# Fitting a nanobody to a KTSC domain

This site asks a binder to satisfy several kinds of chemistry at close quarters. Aromatic side chains on the target's strands offer hydrophobic packing, nearby serine and asparagine offer hydrogen bonds, and one loop places an arginine directly beside an aspartate. The target is a KTSC domain-containing protein from Sphingomonadaceae, possibly just one domain of it, and the binder is a nanobody (VHH). All structures and outcomes here are computed by a prediction model, not measured.

Target sequence: MPSSVIRRFDYDERDQRLDIEFVSGNRYSYHQVPARIATALRAATSKGSFFNRRIRDHFAFTRREAD

Starting nanobody: QVQLQESGGGLVQAGGSLRLSCAASGGILEFYVMAWFRQAPGKAREFAAGIELDGDKTDYEDSVKGRFTISRDNAKNTMYLQMNSLKPEDTAVYYCAATDPGGRRWSSSRFPPLYWGKGTQVTVSS

Computed backbone of the complex, before any changes:
Amino acid sequence: MPSSVIRRFDYDERDQRLDIEFVSGNRYSYHQVPARIATALRAATSKGSFFNRRIRDHFAFTRREAD
Amino acid sequence: QVQLQESGGGLVQAGGSLRLSCAASGGILEFYVMAWFRQAPGKAREFAAGIELDGDKTDYEDSVKGRFTISRDNAKNTMYLQMNSLKPEDTAVYYCAATDPGGRRWSSSRFPPLYWGKGTQVTVSS
């Protein structure tokens, strides 16, 4: 079992959009995310903890249901 | 997909205690934000208590704060609500609920949960 609630993520620098898929299968797009936040997420020892502190409730988002 | 099942409800006298349980199947509760909601007769379903992924962050509706304690046991894949000093106004159907962490925190947002249990009746007699 992965130790993280985040299954994968990707950052679109041009659109400043951070896309995160959680282990639930649901996908979220976070908007107007500075590149430094995406870089810090990639480097974080605990990506779930970083998400909770720096991303959750800090950016507008759109939710997509699991495919 | 996560399926949730509540148990532990019943009839209790005012001042008494009950412990509700929410068992999960089809998923690992450790990866979900969990909450208890309740719906009193003639009222809308409302948030009662919530517990975040890190386990140390809990939140409570003001009317139950100090009397109810939410907790989880990851080894048993089960969430609990310990209800003490029960009052007749606590009479309600109690629902277990879960969501992934991608949305807003429930204390800062009214986003509906992704998964609901079937509910368990709690009746507090005076």

Numbering is sequential along each chain and follows no antibody scheme. At the start, CDR3 supplies most of the interface, running from the target's S24, N26 and Y28 past F22 and Y30 to R56, D57 and F61. CDR1 rests against target V23 and S24, while CDR2 reaches V5 and R56. Each step mutates the best design so far, the current lead. The mutated residues always belong to the binder.

## Step 1. P101R+S108Q

With P101R+S108Q, predicted affinity falls far below that of the starting design. In CDR3, P101 packs against target V5 and F22 and hydrogen-bonds through its backbone to R56, while S108 bonds to D57. The variant has no reliable pose. A long cation seems a poor substitute for a compact ring on hydrophobic surface, but either mutation could be responsible.

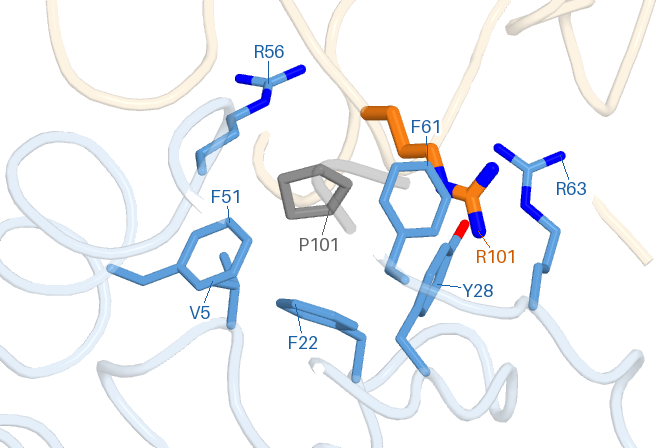
P101R laid onto the earlier pose near target V5, F22 and R56, with the old side chain gray, the new one orange and target residues blue. Throughout, dashed lines are the polar contacts of just the one model drawn; some don't hold up in repeat predictions, and the text doesn't count them.

## Step 2. Y32R+D100M

The verdict on Y32R+D100M is a severely impaired binder in the prediction. Y32 in CDR1 rests on target S24, and D100 in CDR3 hydrogen-bonds to S24, N26 and Y28. Methionine cannot reproduce that polar network, which may explain why no convincing complex emerges, although the arginine's share is unknown.

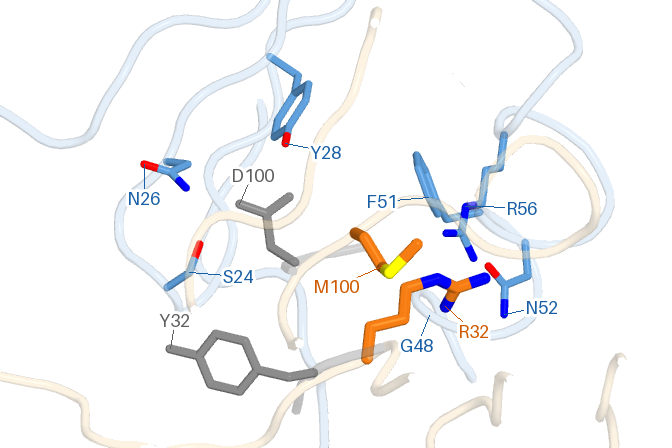
D100M and Y32R laid onto the earlier pose near target S24, N26 and Y28.

## Step 3. F31Y+G102A+G103Y

For F31Y+G102A+G103Y, computed affinity goes up, and this becomes the current lead. In CDR1, Y31 keeps the phenylalanine's contact with target V23 and adds V5. The CDR3 glycines offered only backbone hydrogen bonds, to target Y30 and R56. These survive, and now A102 packs against F22 and Y28, and Y103 against F61.

Nearby, binder D100 trades packing on S24 for F22, and R104 leaves F61 and bonds to target N52. Covering more hydrophobic surface plausibly helps, though this step cannot apportion the gain.

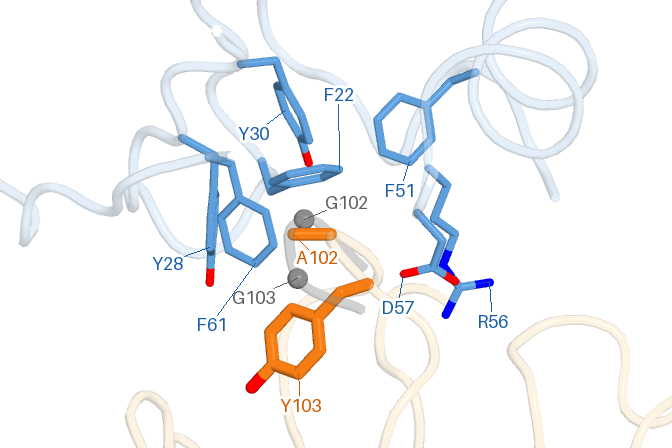
G102A and G103Y beside target F22, Y28, Y30, R56 and F61.

## Step 4. V33W+D100Q

V33W+D100Q leaves predicted affinity greatly diminished, with no dependable pose. V33 in CDR1 only grazes target R56, and tryptophan may be too bulky there. Glutamine can still hydrogen-bond, but it is longer than D100 and uncharged, so it may not fit among target S24, N26 and Y28.

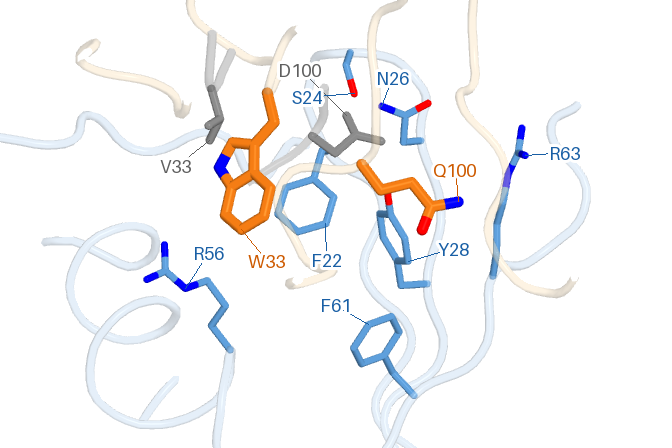
D100Q and V33W with target S24, N26, Y28 and R56.

## Step 5. Y103V

The Y103V variant is predicted to be a weaker binder than the current lead. Valine keeps the backbone hydrogen bond to target R56 but loses the packing on F61. Binder R104 also loses its bond to N52, and L53 its contact with P2. The aromatic ring probably supplies reach that a short, branched side chain lacks.

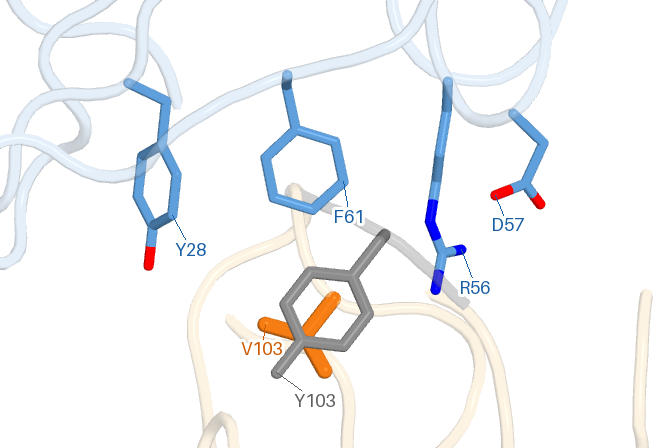
Y103V near target Y28, R56, D57 and F61.

## Step 6. L53K+F111W

Modelled affinity is sharply down for L53K+F111W, and the binder finds no secure placement. L53 in CDR2 lies against target M1, P2 and V5, while F111 in CDR3 packs on F61 and R63. Charge on the first, nonpolar patch or extra bulk on the second could each account for this.

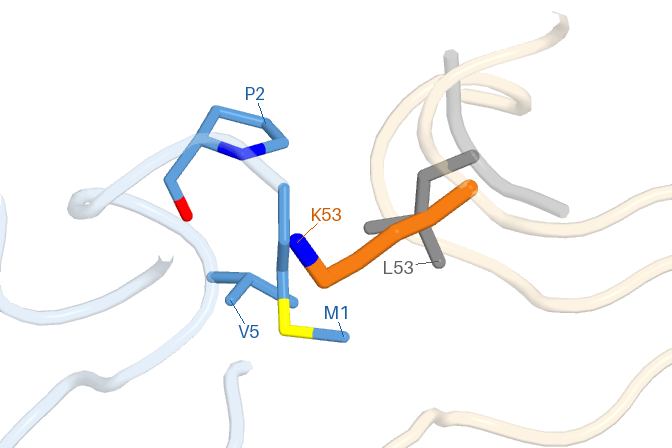
L53K laid onto the earlier pose beside target M1, P2 and V5.

## Step 7. Y32L+A102M+Y103F

With Y32L+A102M+Y103F, expected affinity drops far below the current lead's. The original residues pack on target S24, on F22 and Y28, and on F61, respectively. The variant gives no trustworthy pose to compare. Phenylalanine preserves the ring at 103, so I suspect methionine crowds the space alanine occupied, but none of these mutations is isolated.

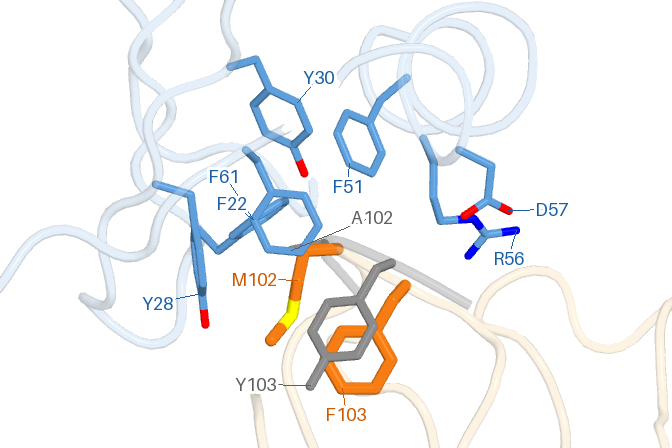
A102M and Y103F among target F22, Y28, Y30 and F61.

## Step 8. Y115R

Y115R comes out as a roughly equivalent binder in the prediction, and the current lead stays. Y115, at the end of CDR3, only brushes target S24, and arginine makes no lasting contact, so the position seems peripheral. Binder L53 loses its contact with target P2 at no evident cost.

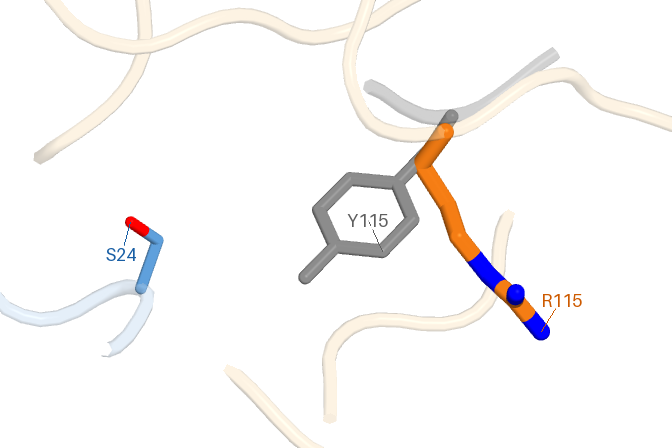
Y115R near target S24.

## Step 9. P101Y+R104Y+R110V

For P101Y+R104Y+R110V, computed affinity is far down and no reliable complex forms. In the current lead, P101 nestles against target M1, V5 and F22. R104 hydrogen-bonds to N52 and forms a salt bridge with D57, while R110 hardly reaches F61. The variant enlarges a closely packed residue and removes an ion pair, and either could be costly.

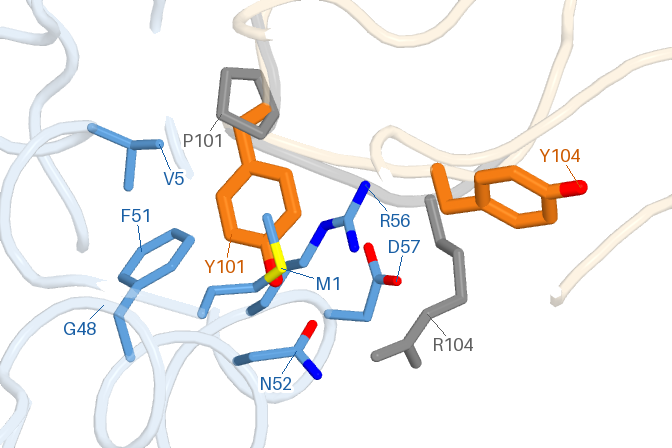
P101Y and R104Y with target M1, V5, N52, R56 and D57.

## Step 10. Y31H+Y32H+F111E

Y31H+Y32H+F111E greatly diminishes predicted affinity, and the pose shifts. The tyrosines had packed on target V5, V23 and S24, and F111 on F61 and R63. H32 and E111 make no persistent contact, while H31 lands against target Y28, Y30, R56 and F61, hydrogen-bonding to Y30. That is surface CDR3 used to cover, so these contacts probably reflect a displaced binder.

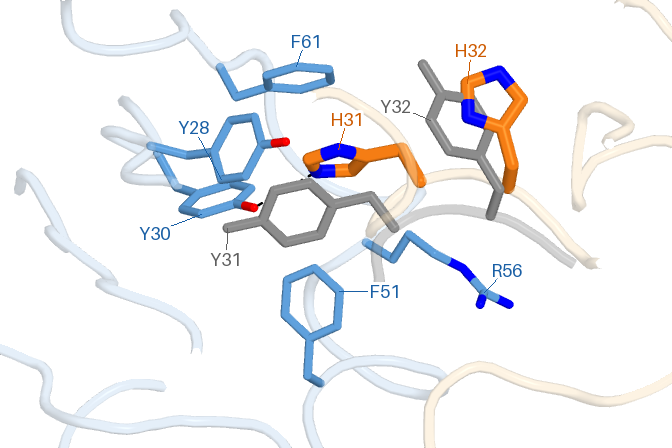
Y31H and Y32H near target Y28, Y30, R56 and F61, with the old binder laid onto the new pose.

## Step 11. L114V

The predicted verdict on L114V is an impaired binder. L114 in CDR3 skims target S24, N26 and R63, and valine skims only S24 and N26. Binder R104 loses its hydrogen bond to N52, and L53 its contact with P2. Such faint local changes do not clearly explain the decline.

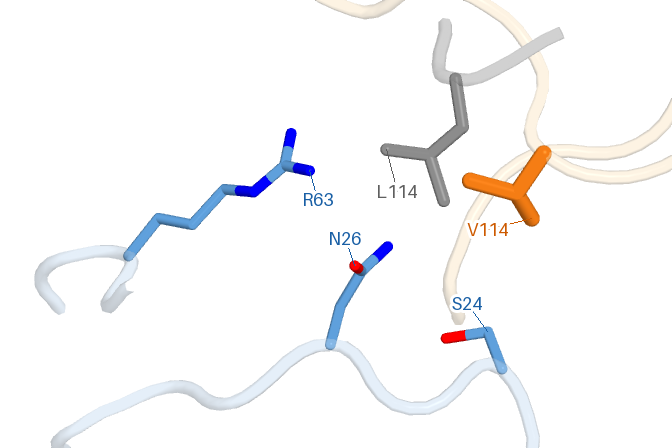
L114V beside target S24, N26 and R63.

## Step 12. E52D

E52D sends modelled affinity up and becomes the current lead. Either acid at this CDR2 position forms a salt bridge with target R56. Aspartate may hold that pairing with less side-chain freedom, but the contacts do not explain the gain. The other changes are losses, between binder L53 and target P2, and between binder P101 and target V5.

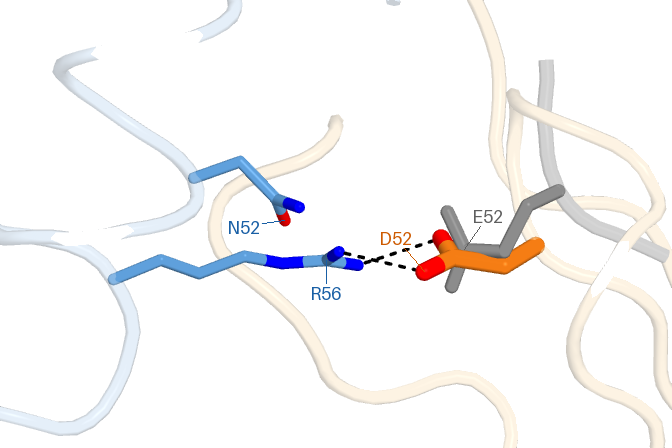
E52D with target N52 and R56.

## Step 13. R104Y

With R104Y, predicted affinity is diminished versus the current lead. Arginine packs against target D57 and forms a salt bridge with it, whereas tyrosine packs on R56. Binder L53 and P101 regain V5, but CDR1 loses contacts with P2 and S24, and binder K57 comes close to the like-charged R56. The missing ion pair is the simplest explanation.

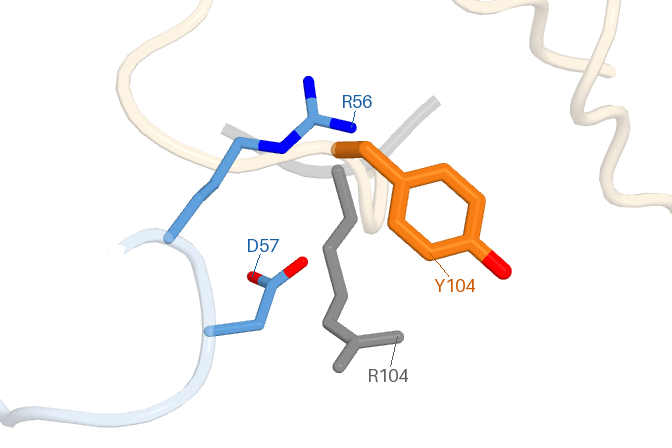
R104Y beside target R56 and D57.

## Step 14. I28T+L114T

I28T+L114T is predicted to be an improved binder and takes over as the current lead. Position 28 in CDR1 has no stable target contact before or after. L114 had come to pack on target N26, and T114 hydrogen-bonds to it instead, while binder P101 again packs on V5.

Threonine is shaped much like valine, which fared worse here on an earlier lead, so the hydroxyl is a plausible source of the gain. An indirect contribution from I28T remains possible.

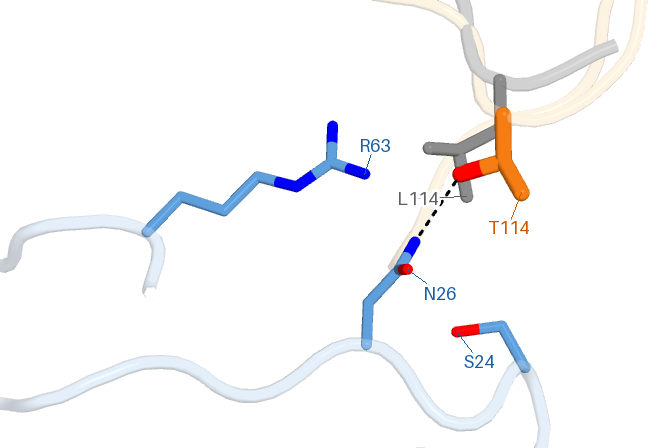
L114T near target S24, N26 and R63.

## Step 15. P101R

Computed affinity is far down for P101R, and no credible pose remains. Proline packs on target M1, V5 and F22, with its backbone bonded to R56. This time the arginine comes alone, so it is sufficient for the loss. It probably disturbs the loop's shape as well as putting bulk and charge into a nonpolar niche.

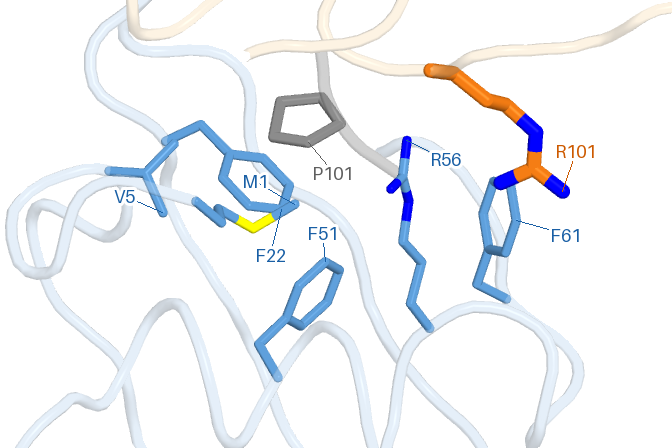
P101R laid onto the earlier pose among target M1, V5, F22 and R56.

## Step 16. E30V+D100Y+P112N

E30V+D100Y+P112N leaves expected affinity greatly diminished, without a dependable complex. Binder E30 in CDR1 packs on target P2, and P112 in CDR3 just grazes R63. D100 has more at stake, and a tyrosine ring is unlikely to preserve its hydrogen bonds to target S24, N26 and Y28, though the other mutations may contribute.

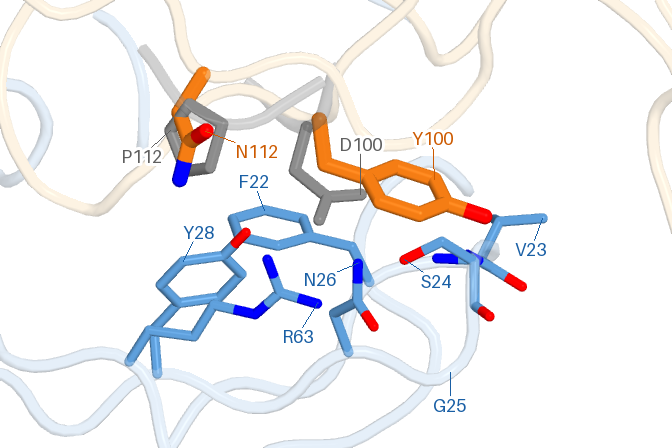
D100Y and P112N laid onto the earlier pose near target S24, N26, Y28 and R63.

## Step 17. V33H+R104K+Y115E

The V33H+R104K+Y115E variant is modelled as a severely impaired binder with no settled pose. V33 and Y115 make only glancing contact with target R56 and S24, respectively. R104 bonds to the side chain and backbone of target N52 and pairs with D57. Lysine keeps the charge but may not span both partners. Tyrosine alone at 104 did less harm on an earlier lead, so the accompanying mutations may well matter.

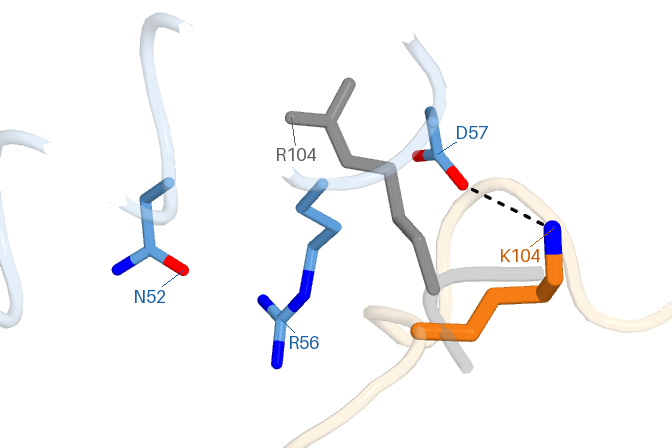
R104K beside target N52, R56 and D57.

## Step 18. A102S

Predicted affinity goes sharply down with A102S. The alanine methyl packs among target F22, Y28 and F61. Serine keeps only Y28 of these, though its backbone bonds to target Y30. Binder Y31 also loses a hydrogen bond to S4, and P101 its packing on M1. A hydroxyl is probably costly to bury among these aromatic rings.

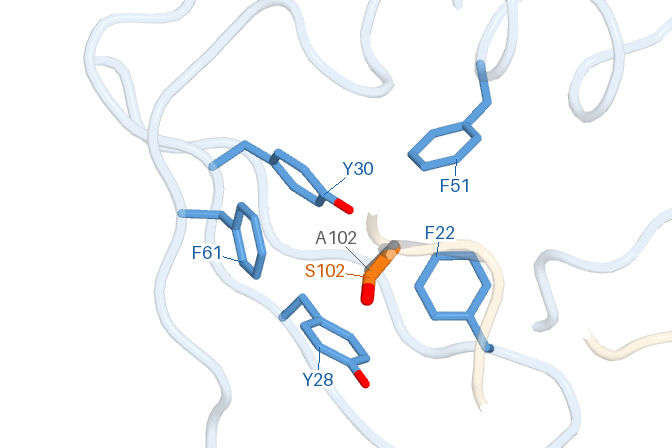
A102S among target F22, Y28, Y30 and F61.

## Step 19. D54S+P101L

With D54S+P101L, computed affinity falls far below the current lead's, and the pose is unreliable. D54 in CDR2 scarcely reaches target M1, whereas P101 packs on M1, V5 and F22. Leucine is hydrophobic too, which suggests that proline's compact shape or backbone constraint matters, although D54S cannot be excluded.

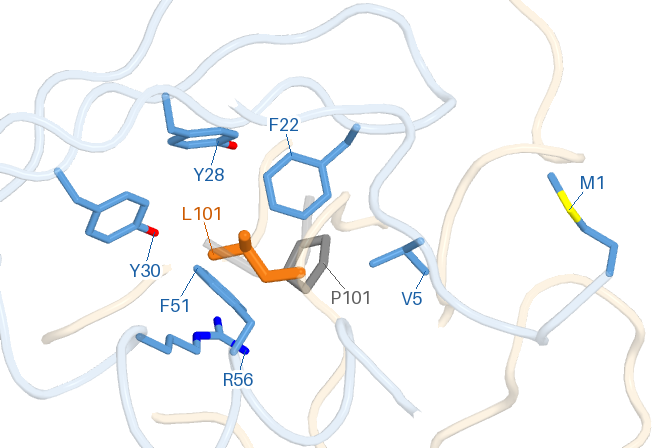
P101L with target M1, V5, F22 and R56.

## The final design

The best design is the lead from step 14, carrying I28T+F31Y+E52D+G102A+G103Y+L114T. It is predicted to bind far better than the start, and its interface is modelled with confidence.

Final nanobody: QVQLQESGGGLVQAGGSLRLSCAASGGTLEYYVMAWFRQAPGKAREFAAGIDLDGDKTDYEDSVKGRFTISRDNAKNTMYLQMNSLKPEDTAVYYCAATDPAYRRWSSSRFPPTYWGKGTQVTVSS

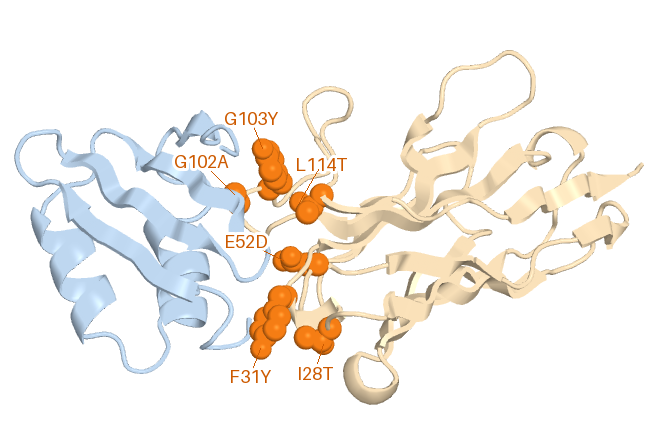
The final complex, with the target pale blue, the binder pale orange and side chains that differ from the start as orange spheres.

## What this target wants

The predictions favor a closely fitted CDR3, with binder positions 100 to 104 carrying the interface. Position 100 suits a short acid that hydrogen-bonds to target S24, N26 and Y28. Proline at 101 sits against M1, V5 and F22, and a small, nonpolar alanine at 102 fits among F22, Y28 and F61. An aromatic residue at 103 covers Y28 and F61, and arginine at 104 engages N52 and D57.

Around that core, the models prefer aspartate to glutamate at binder position 52, opposite target R56. The best design also has Y31 on the target's N-terminal residues and V23, Y32 on S24, L53 on M1, and T114 bonded to N26, though none of these was tested for its benefit in isolation.

The mutations to avoid on single-site predictions are arginine at 101, serine at 102, valine at 103 or 114, and tyrosine at 104. Every variant replacing D100 or putting a larger residue at 101 or 102 in the place of proline or alanine also has far lower predicted affinity, though most of those carry other mutations too.